# A nanobody against a T9SS type A sorting domain

The target is a T9SS type A sorting domain-containing protein, or possibly one domain of it, from a candidate division WOR-3 bacterium. The binder is a 123-residue nanobody. All structures and binding effects here are computed rather than measured.

Target sequence: MGSDIGIEQTPEPTMAGALRLVIYPNPFGNHLEIKFQIPEQGVASSQKSVVSLKIYDATGRLVRCLALDAKRLAPVVWDGTDDSGRKLPAGIYFIRVESDEFKETEKVILLR

Starting nanobody: QVQLQESGGGLVQAGGSLRLSCAASGQTSDIDSTGWFRQAPGKEREFVALIDWIKGSTYYADSVQGRFTISRDNAETTVYLQMNSLKPEDTAVYYCAALVPDEDSPPGFKFYWGQGTQVTVSS

A model of the two together, with the target as the first chain:
């Protein structure tokens, strides 16, 4: 899949419908920041979509759900807590960002 | 479809070492990463270690950092967990899991699990 973009170079050519997540740090202990990279071709298409951000644990259970403003997606901070603010255990989590135009999941590691 | 088979579990004295193996078969080219998890009686399954197949990066739970090493054969689909300086609290059933991307279903990955191998550390 479109190789990574972010700071690491290698601008990859596959652009259609590809929103990319840049997540740092990974692994994380206190908080991570989720940044969104929009294909160079067009911002307009992503502005028409309803965007959700959901976080799942290794059993597939939804643990956190965040509503996103689709206009200009600002970075999101996650502190490793569920929707009730309770700390989640160390482990693997999946950050899934979804709209009617794209689906993107990134694996993150929570260390305690 | 991916199938996983663990081996290498057993009984060992505290301070000892053990090496677990996780052999993968089937559609192994789809695997993104392989992890080890463990479950002690009456407890939830907990993360132990993960190796990313593409980047080669490894990750460990704090409780095993410095004692356990996850590794993968260069040309093979077998993943190992070298467990050194074992403690009674490491006693558990150890499971390997393969993570395969599946963008059409939440969470966007599918886990394939082995059947588990028992590790018992006696004092």
């Amino acid at each position: 899949m479109g190789s990574d973009i972010g700071i690491e170079q290698t601008p990859e050519p596959t652009m259609a419908g590809a929103l990319r997540l840049v997540i740092y740090p990974n692994p994380f202990g206190n908080h991570l920041e989720i940044k969104f990279q929009i294909p160079e071709q067009g911002v307009a298409s992503s502005q028409k979509s309803v965007v959700s951000l959901k976080i799942y644990d290794a059993t597939g259970r939804l643990v956190r759900c965040l509503a996103l403003d689709a206009k200009r997606l600002a970075p999101v901070v996650w502190d490793g807590t569920d929707d009730s603010g309770r700390k989640l255990p160390a482990g693997i989590y999946f950050i899934r960002v979804e709209s009617d135009e794209f689906k993107e999941t990134e694996k993150v590691i929570l260390l305690r | 479809q991916v199938q996983l088979q663990e081996s290498g579990g057993g009984l060992v004295q505290a301070g000892g070492s053990l090496r677990l193996s996780c052999a993968a078969s089937g559609q192994t080219s789809d695997i993104d990463s392989t992890g080890w998890f463990r479950q002690a009686p009456g407890k939830e399954r907990e993360f132990v270690a993960l190796i990313d197949w593409i980047k080669g990066s490894t990750y460990y739970a704090d409780s095993v950092q410095g004692r356990f090493t996850i590794s993968r054969d260069n040309a093979e689909t077998t993943v190992y967990l070298q467990m050194n300086s074992l403690k009674p609290e490491d006693t558990a059933v150890y499971y390997c899991a393969a993570l395969v991307p599946d963008e059409d279903s939440p969470p966007g990955f599918k886990f394939y699990w082995g059947q588990g191998t028992q590790v018992t550390v006696s004092s």

Numbering runs sequentially along each chain, not by an antibody scheme. Residues belong to the binder unless marked as the target's.

The starting design lies across the target's strands. Framework Phe37 and Phe47, with Leu50 of CDR2, cover target Ile92, while Tyr59 rests on target Pro27 and Ile109. In CDR3, Leu99, Pro107, Phe109 and Phe111 surround target Phe94. Asp32 and Asp52 form salt bridges with target Lys107, and Asp104 with target Lys103.

Each mutant is made from, and compared with, the reference: the best design so far.

## CDR1 and CDR3

Problem: Would Asp32 to Trp with Leu99 to Gln be predicted to bind better or worse than the reference?

Solution: Worse. Trp32 gives up the salt bridge to target Lys107 and finds no lasting partner. Leu99 lies against target Ile92 and Phe94, whereas polar Gln99 only grazes target Phe94 and Lys107. Either loss could be responsible.

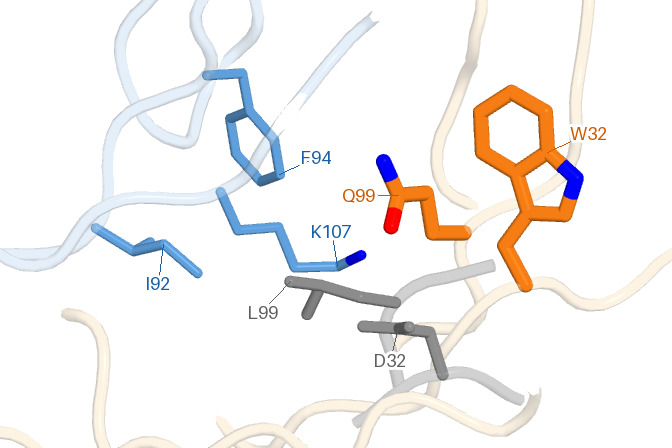
Leu99 to Gln and Asp32 to Trp, with old side chains gray, new ones orange, and target Ile92, Phe94 and Lys107 blue. Only one of the repeated predictions is pictured each time, with dashes for its possible hydrogen bonds; the text goes by what most predictions agree on, which may be fewer bonds.

Problem: Would Pro106 to Trp make predicted binding weaker or stronger?

Solution: Weaker, most likely. Trp106 keeps proline's contact with target Tyr56, hydrogen bonds to it and reaches target Arg96. However, Asp52 loses its salt bridge and Glu103 its backbone hydrogen bond to target Arg96. The bulky ring may unsettle the loop.

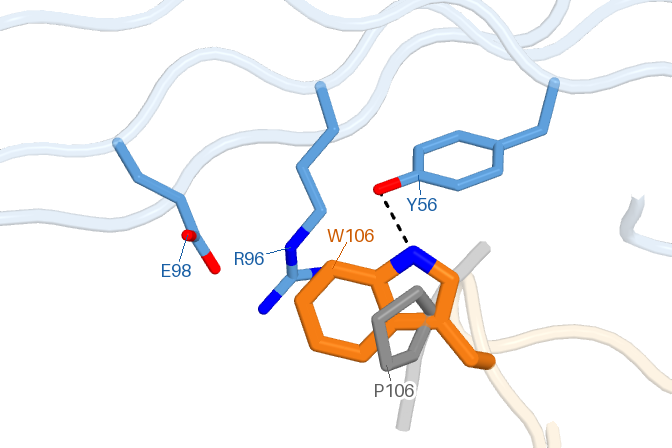
Pro106 to Trp beside target Tyr56, Arg96 and Glu98.

Problem: True or false: Phe109 to Tyr is predicted to favor binding.

Solution: True, and this mutant becomes the reference. The ring stays on target Phe94 and Thr105 but leaves target Lys107, while Leu50 gains contact with target Ile109. The added hydroxyl has no evident partner in this model, so the contacts do not fully explain the gain.

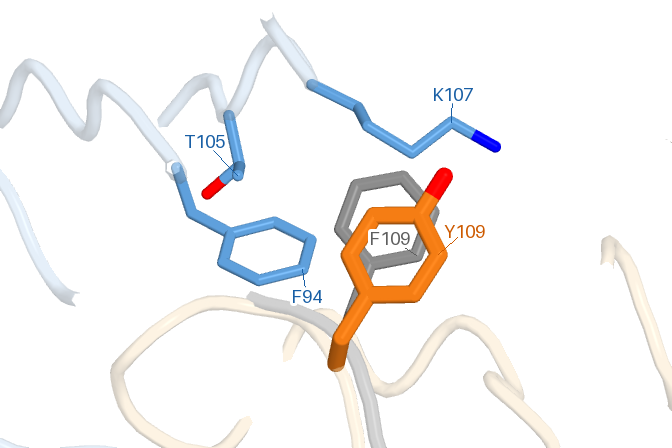
Phe109 to Tyr with target Phe94, Thr105 and Lys107.

Problem: After Leu99 to Ile and Pro107 to Lys, does the modelled binder attach better than before?

Solution: Yes, and both mutations enter the reference. Ile99 keeps target Phe94 but leaves target Ile92. The binder's Lys107 retains proline's contacts with target Tyr56 and Phe94 and its backbone hydrogen bond to target Thr105, and extends to target Gly60. Asp62 and Pro106 gain backbone hydrogen bonds, though Asp52 and Asp104 lose their salt bridges. Lysine's reach may help, but neither mutation is tested alone.

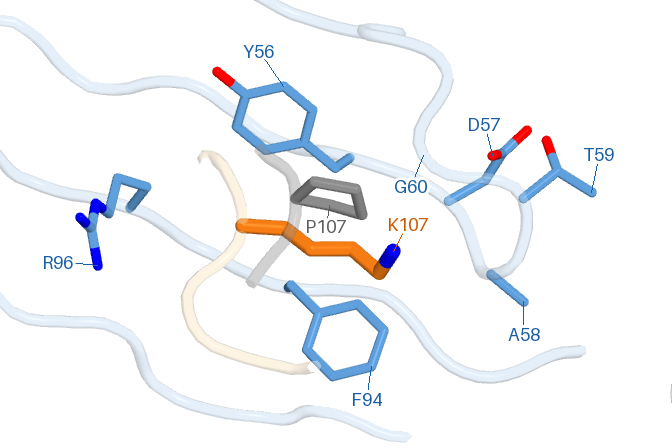
Pro107 to Lys near target Tyr56, Gly60, Phe94 and Arg96.

## CDR1 and CDR2

Problem: After Asp32 to Glu and Tyr59 to Arg, how well is the binder expected to bind?

Solution: Probably far less well; the model cannot place it reliably. In the reference, Asp32 pairs with target Lys107 and Tyr59 covers target Pro27 and Ile109. Glutamate keeps the charge, so putting arginine on a nonpolar patch is the likelier cause, though unproven.

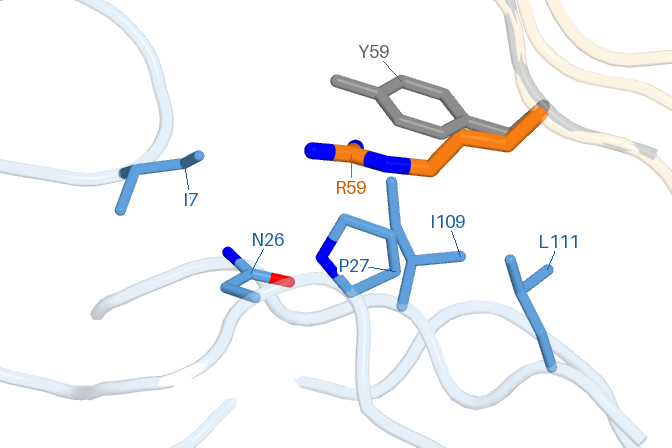
Tyr59 to Arg, laid onto the earlier design's pose, near target Pro27, Ile109 and Leu111.

Problem: Would Asp52 to Leu with Ile54 to His be predicted to bind better or worse than the reference?

Solution: Worse. Position 52 only brushes target Lys107 before and after, and neither residue at 54 holds a target contact. The contacts leave the decline unexplained, although removing a negative charge near a lysine may matter.

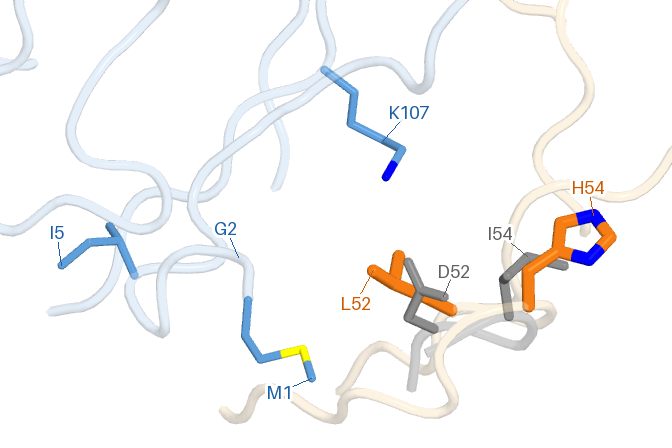
Asp52 to Leu and Ile54 to His with target Met1, Ile5 and Lys107.

Problem: Would Ser33 to Asp with Ile54 to Phe make predicted binding weaker or stronger?

Solution: Probably neither, so the reference stays. Asp33 turns a glancing contact with target Lys107 into a salt bridge, while position 54 remains unengaged. Phe47 and Leu50 both lose contact with target Ile92, which may offset the new charge pair.

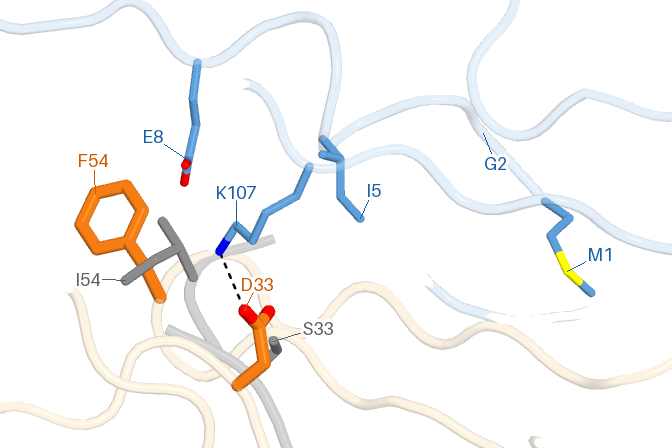
Ser33 to Asp and Ile54 to Phe with target Ile5, Glu8 and Lys107.

## CDR3 and the neighboring CDR2

Problem: True or false: Ser105 to Ala is predicted to favor binding.

Solution: False; predicted binding is about unchanged, and serine stays. Both residues merely skim target Arg96, so the hydroxyl appears to contribute little.

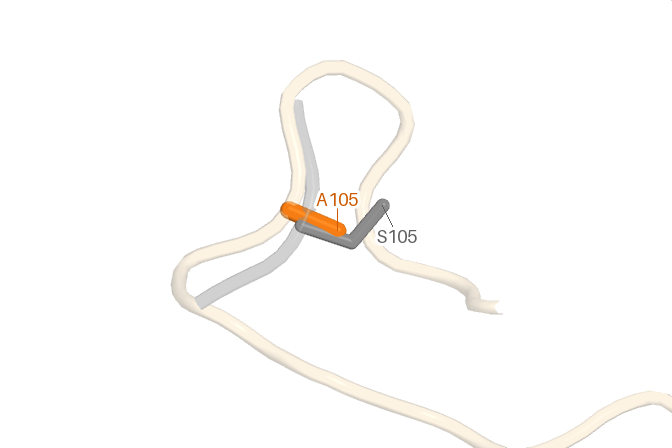
Ser105 to Ala, with no target residue close enough to be drawn.

Problem: After Tyr59 to Thr and Gly108 to Lys, does the modelled binder attach better than before?

Solution: No, far less well, and no trustworthy arrangement emerges. Threonine is probably too short to cover target Pro27 and Ile109 as tyrosine does. Gly108 sits lightly against target Arg96 and Thr105, where lysine could add crowding and charge repulsion. Either change might suffice.

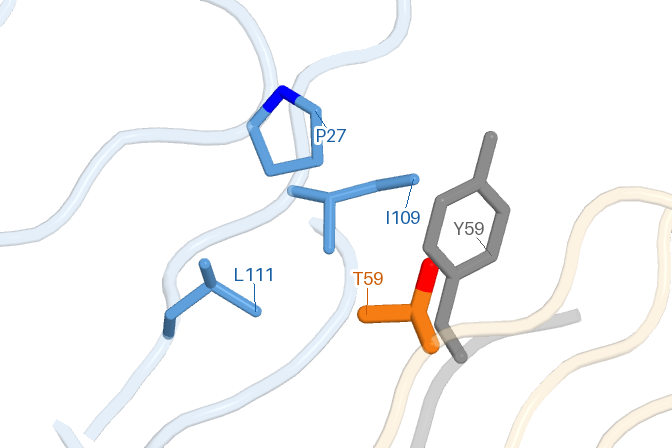
Tyr59 to Thr with target Pro27, Ile109 and Leu111.

Problem: After Tyr109 to Phe, how well is the binder expected to bind?

Solution: Probably less well. Phenylalanine still meets target Phe94 and Thr105, but not target Lys107, which tyrosine touches in the current reference. This reversal agrees with the earlier gain and suggests that the hydroxyl matters.

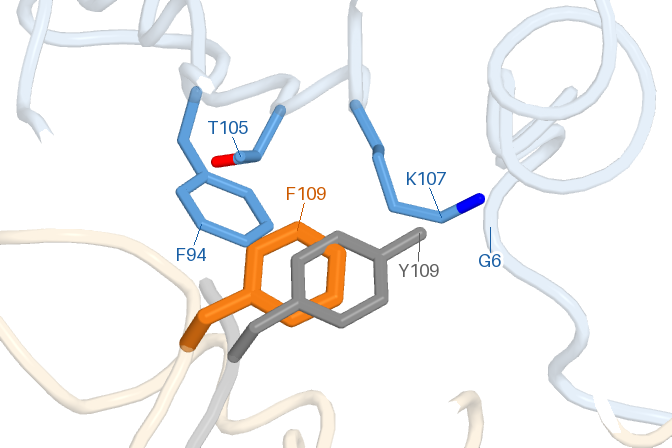
Tyr109 to Phe beside target Phe94, Thr105 and Lys107.

Problem: Would Glu103 to Asp with Tyr109 to Phe be predicted to bind better or worse than the reference?

Solution: Worse. The shorter Asp103 still grazes target Arg96 but no longer target Lys103. Phe109 keeps tyrosine's packing partners, Asp52 regains its salt bridge, and Pro106 leaves target Tyr56. Tyr109 to Phe is unfavorable alone, so Asp103 need not be at fault.

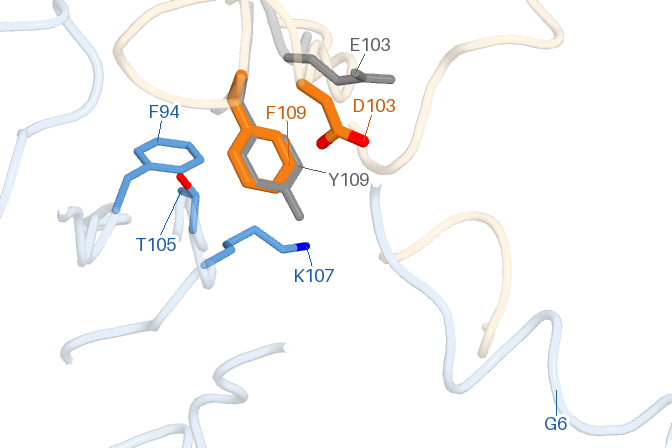
Tyr109 to Phe and Glu103 to Asp with target Phe94, Thr105 and Lys107.

Problem: Would Tyr109 to Leu with Phe111 to Trp make predicted binding weaker or stronger?

Solution: Weaker, most likely. Leu109 keeps target Phe94 and Thr105 but drops target Lys107. Trp111 retains target Ala58 and Phe94, spreads onto target Thr59 and Gly60, and hydrogen bonds to the target's Ala58 backbone. The whole binder shifts, taking Tyr59 off target Pro27 and Leu50 off target Ile109. Both the added bulk and the missing tyrosine are plausible causes.

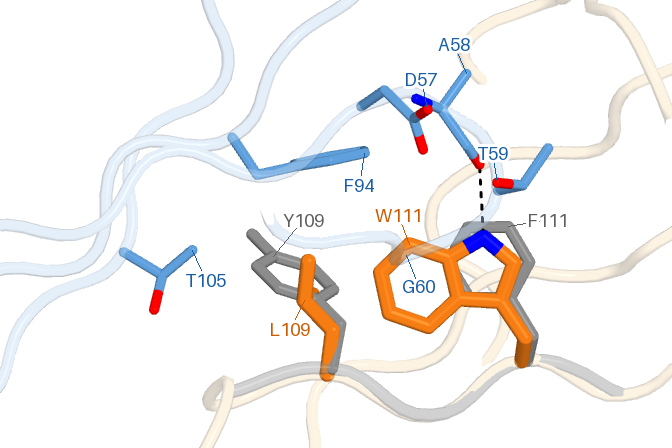
Phe111 to Trp and Tyr109 to Leu, with the old binder laid onto the new pose, near target Ala58, Gly60, Phe94 and Thr105.

Problem: True or false: Leu50 to Met with Tyr109 to Val is predicted to favor binding.

Solution: False; the pair is predicted to disfavor it. Met50 keeps target Ile92 and Ile109 and adds target Lys107, but small Val109 touches only target Phe94. Pro106 and the binder's Lys107 also lose packing. New polar contacts from Ser33, Asp52 and Ser105 apparently cannot compensate. The result fits a preference for Tyr109, leaving methionine's effect unknown.

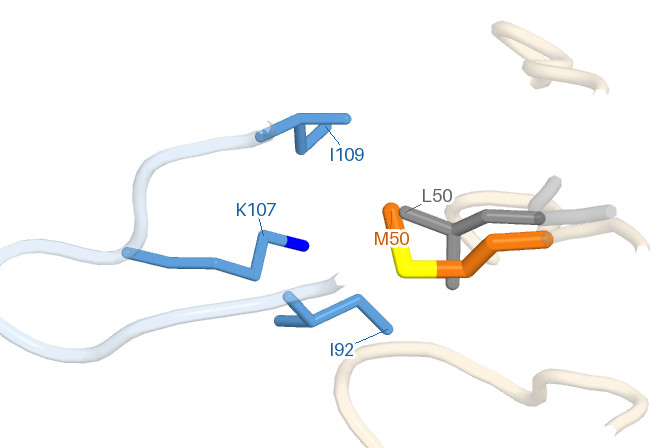
Leu50 to Met with target Ile92, Lys107 and Ile109.

## Around target Phe94, Arg96 and Lys107

Problem: After Phe111 to Tyr, does the modelled binder attach better than before?

Solution: No, far less well. Tyr111 keeps target Ala58 and Phe94 and adds a hydrogen bond to the target's Ala58 backbone, while Glu103 gains a salt bridge to target Arg96. Yet Pro106 leaves target Tyr56, and the binder's Lys107 leaves target Phe94. As with tryptophan, a larger side chain here may displace other contacts, though these losses hardly explain so steep a fall.

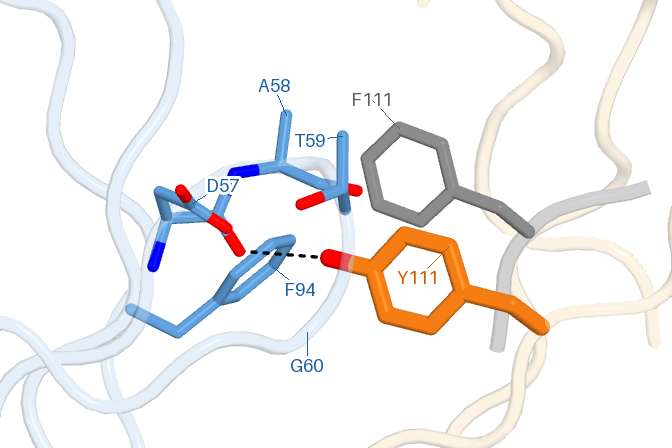
Phe111 to Tyr beside target Asp57, Ala58, Gly60 and Phe94.

Problem: After Pro101 to Ile and Phe111 to Val, how well is the binder expected to bind?

Solution: Probably far better, and this mutant becomes the reference. Pro101 has no lasting target contact, whereas Ile101 reaches target Phe94. Val111 meets target Ala58 and Phe94 with less bulk than phenylalanine. Phe37 returns to target Ile92, and Ser33 and Asp52 engage target Lys107, although Pro106 loses its holds on target Tyr56 and Arg96. The loop may fit more closely around target Phe94, but the credit belongs to the pair.

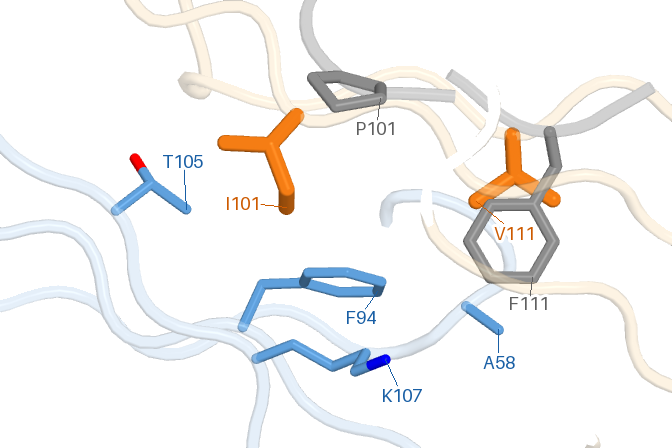
Phe111 to Val and Pro101 to Ile with target Ala58, Phe94, Thr105 and Lys107.

Problem: Would Glu103 to Gln with Val111 to Ile be predicted to bind better or worse than the reference?

Solution: Neither; about the same, so the reference stays. Glu103 now lies against target Glu104 and Thr105 and forms a salt bridge with target Arg96. Gln103 replaces that bridge with a hydrogen bond and keeps the rest, while Ile111 matches valine's contacts. Charge at 103 seems dispensable, unless the two effects cancel.

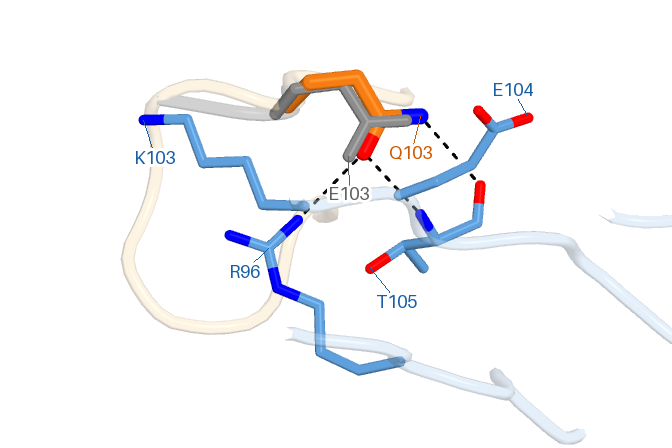
Glu103 to Gln with target Arg96, Lys103, Glu104 and Thr105.

Problem: Would the binder's Lys107 to Pro with Val111 to Ile make predicted binding weaker or stronger?

Solution: Weaker, most likely. Proline keeps the contacts with target Tyr56 and Thr105 but cannot supply the hydrogen bond lysine now makes to the target's Gly60 backbone. Ser33 also loses its hydrogen bond. Ile111 again matches valine's contacts, making proline the likelier cause.

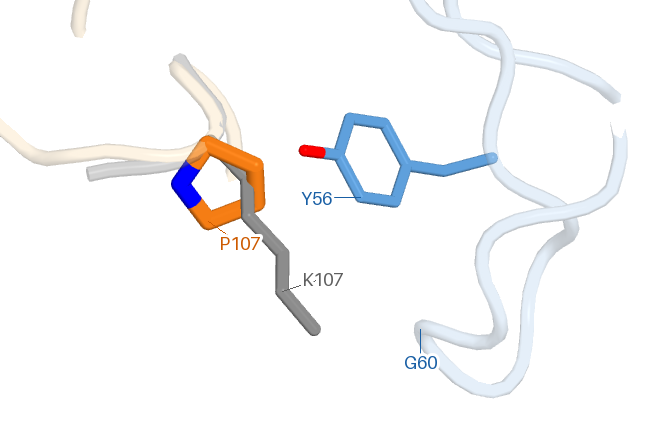
The binder's Lys107 to Pro beside target Tyr56 and Gly60.

Problem: True or false: Ser33 to Asn with Ser105 to Arg is predicted to favor binding.

Solution: False; predicted binding suffers. Asn33 preserves the hydrogen bond to target Lys107, but Arg105 loses serine's light touch on target Arg96 and finds no partner. Despite gains elsewhere, Ile101 leaves target Phe94, Asp52 loses its salt bridge and Glu103 its backbone hydrogen bond. Repulsion between the arginines could contribute, though neither mutation is isolated.

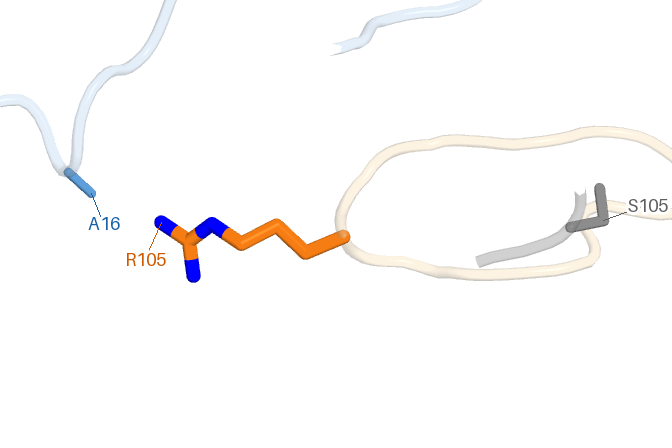
Ser105 to Arg, with the old binder laid onto the new pose, near target Ala16.

## The whole interface

The best design carries Leu99 to Ile, Pro101 to Ile, Pro107 to Lys, Phe109 to Tyr and Phe111 to Val, all in CDR3. It is predicted to bind far better than the start, with a confidently modelled interface.

Final nanobody: QVQLQESGGGLVQAGGSLRLSCAASGQTSDIDSTGWFRQAPGKEREFVALIDWIKGSTYYADSVQGRFTISRDNAETTVYLQMNSLKPEDTAVYYCAAIVIDEDSPKGYKVYWGQGTQVTVSS

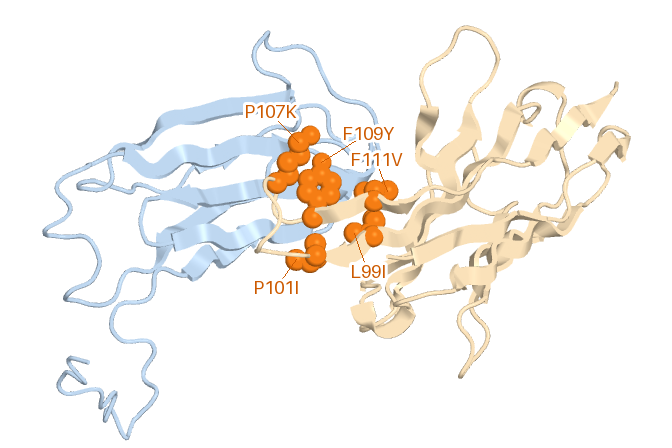
The final complex, with the target pale blue, the binder pale orange and side chains that differ from the start as orange spheres.

The predictions favor a close nonpolar fit around target Phe94, supplied by branched aliphatic residues at 99, 101 and 111. Position 109 prefers tyrosine, which in the final model rests on target Tyr56 and Phe94 and hydrogen bonds to the target's Asp57 backbone, a possible role for its hydroxyl. Lysine appears to suit binder position 107 by reaching the target's Gly60 backbone.

They also favor keeping Phe37, Phe47 and Leu50 over target Ile92, and Tyr59 over target Pro27 and Ile109. Around this core, Asp32, Ser33 and Asp52 give target Lys107 acidic and polar partners, while glutamate or glutamine at 103 serves target Arg96.

The clearest things to avoid are tyrosine at 111, tryptophan at 106 and phenylalanine at 109. Paired mutations also caution against replacing Tyr59, making position 99 polar, or adding positive charge at 105 or 108. A new hydrogen bond or salt bridge brings no predicted gain in several mutants that lose packing elsewhere, so new polar contacts are best sought where they leave the core intact.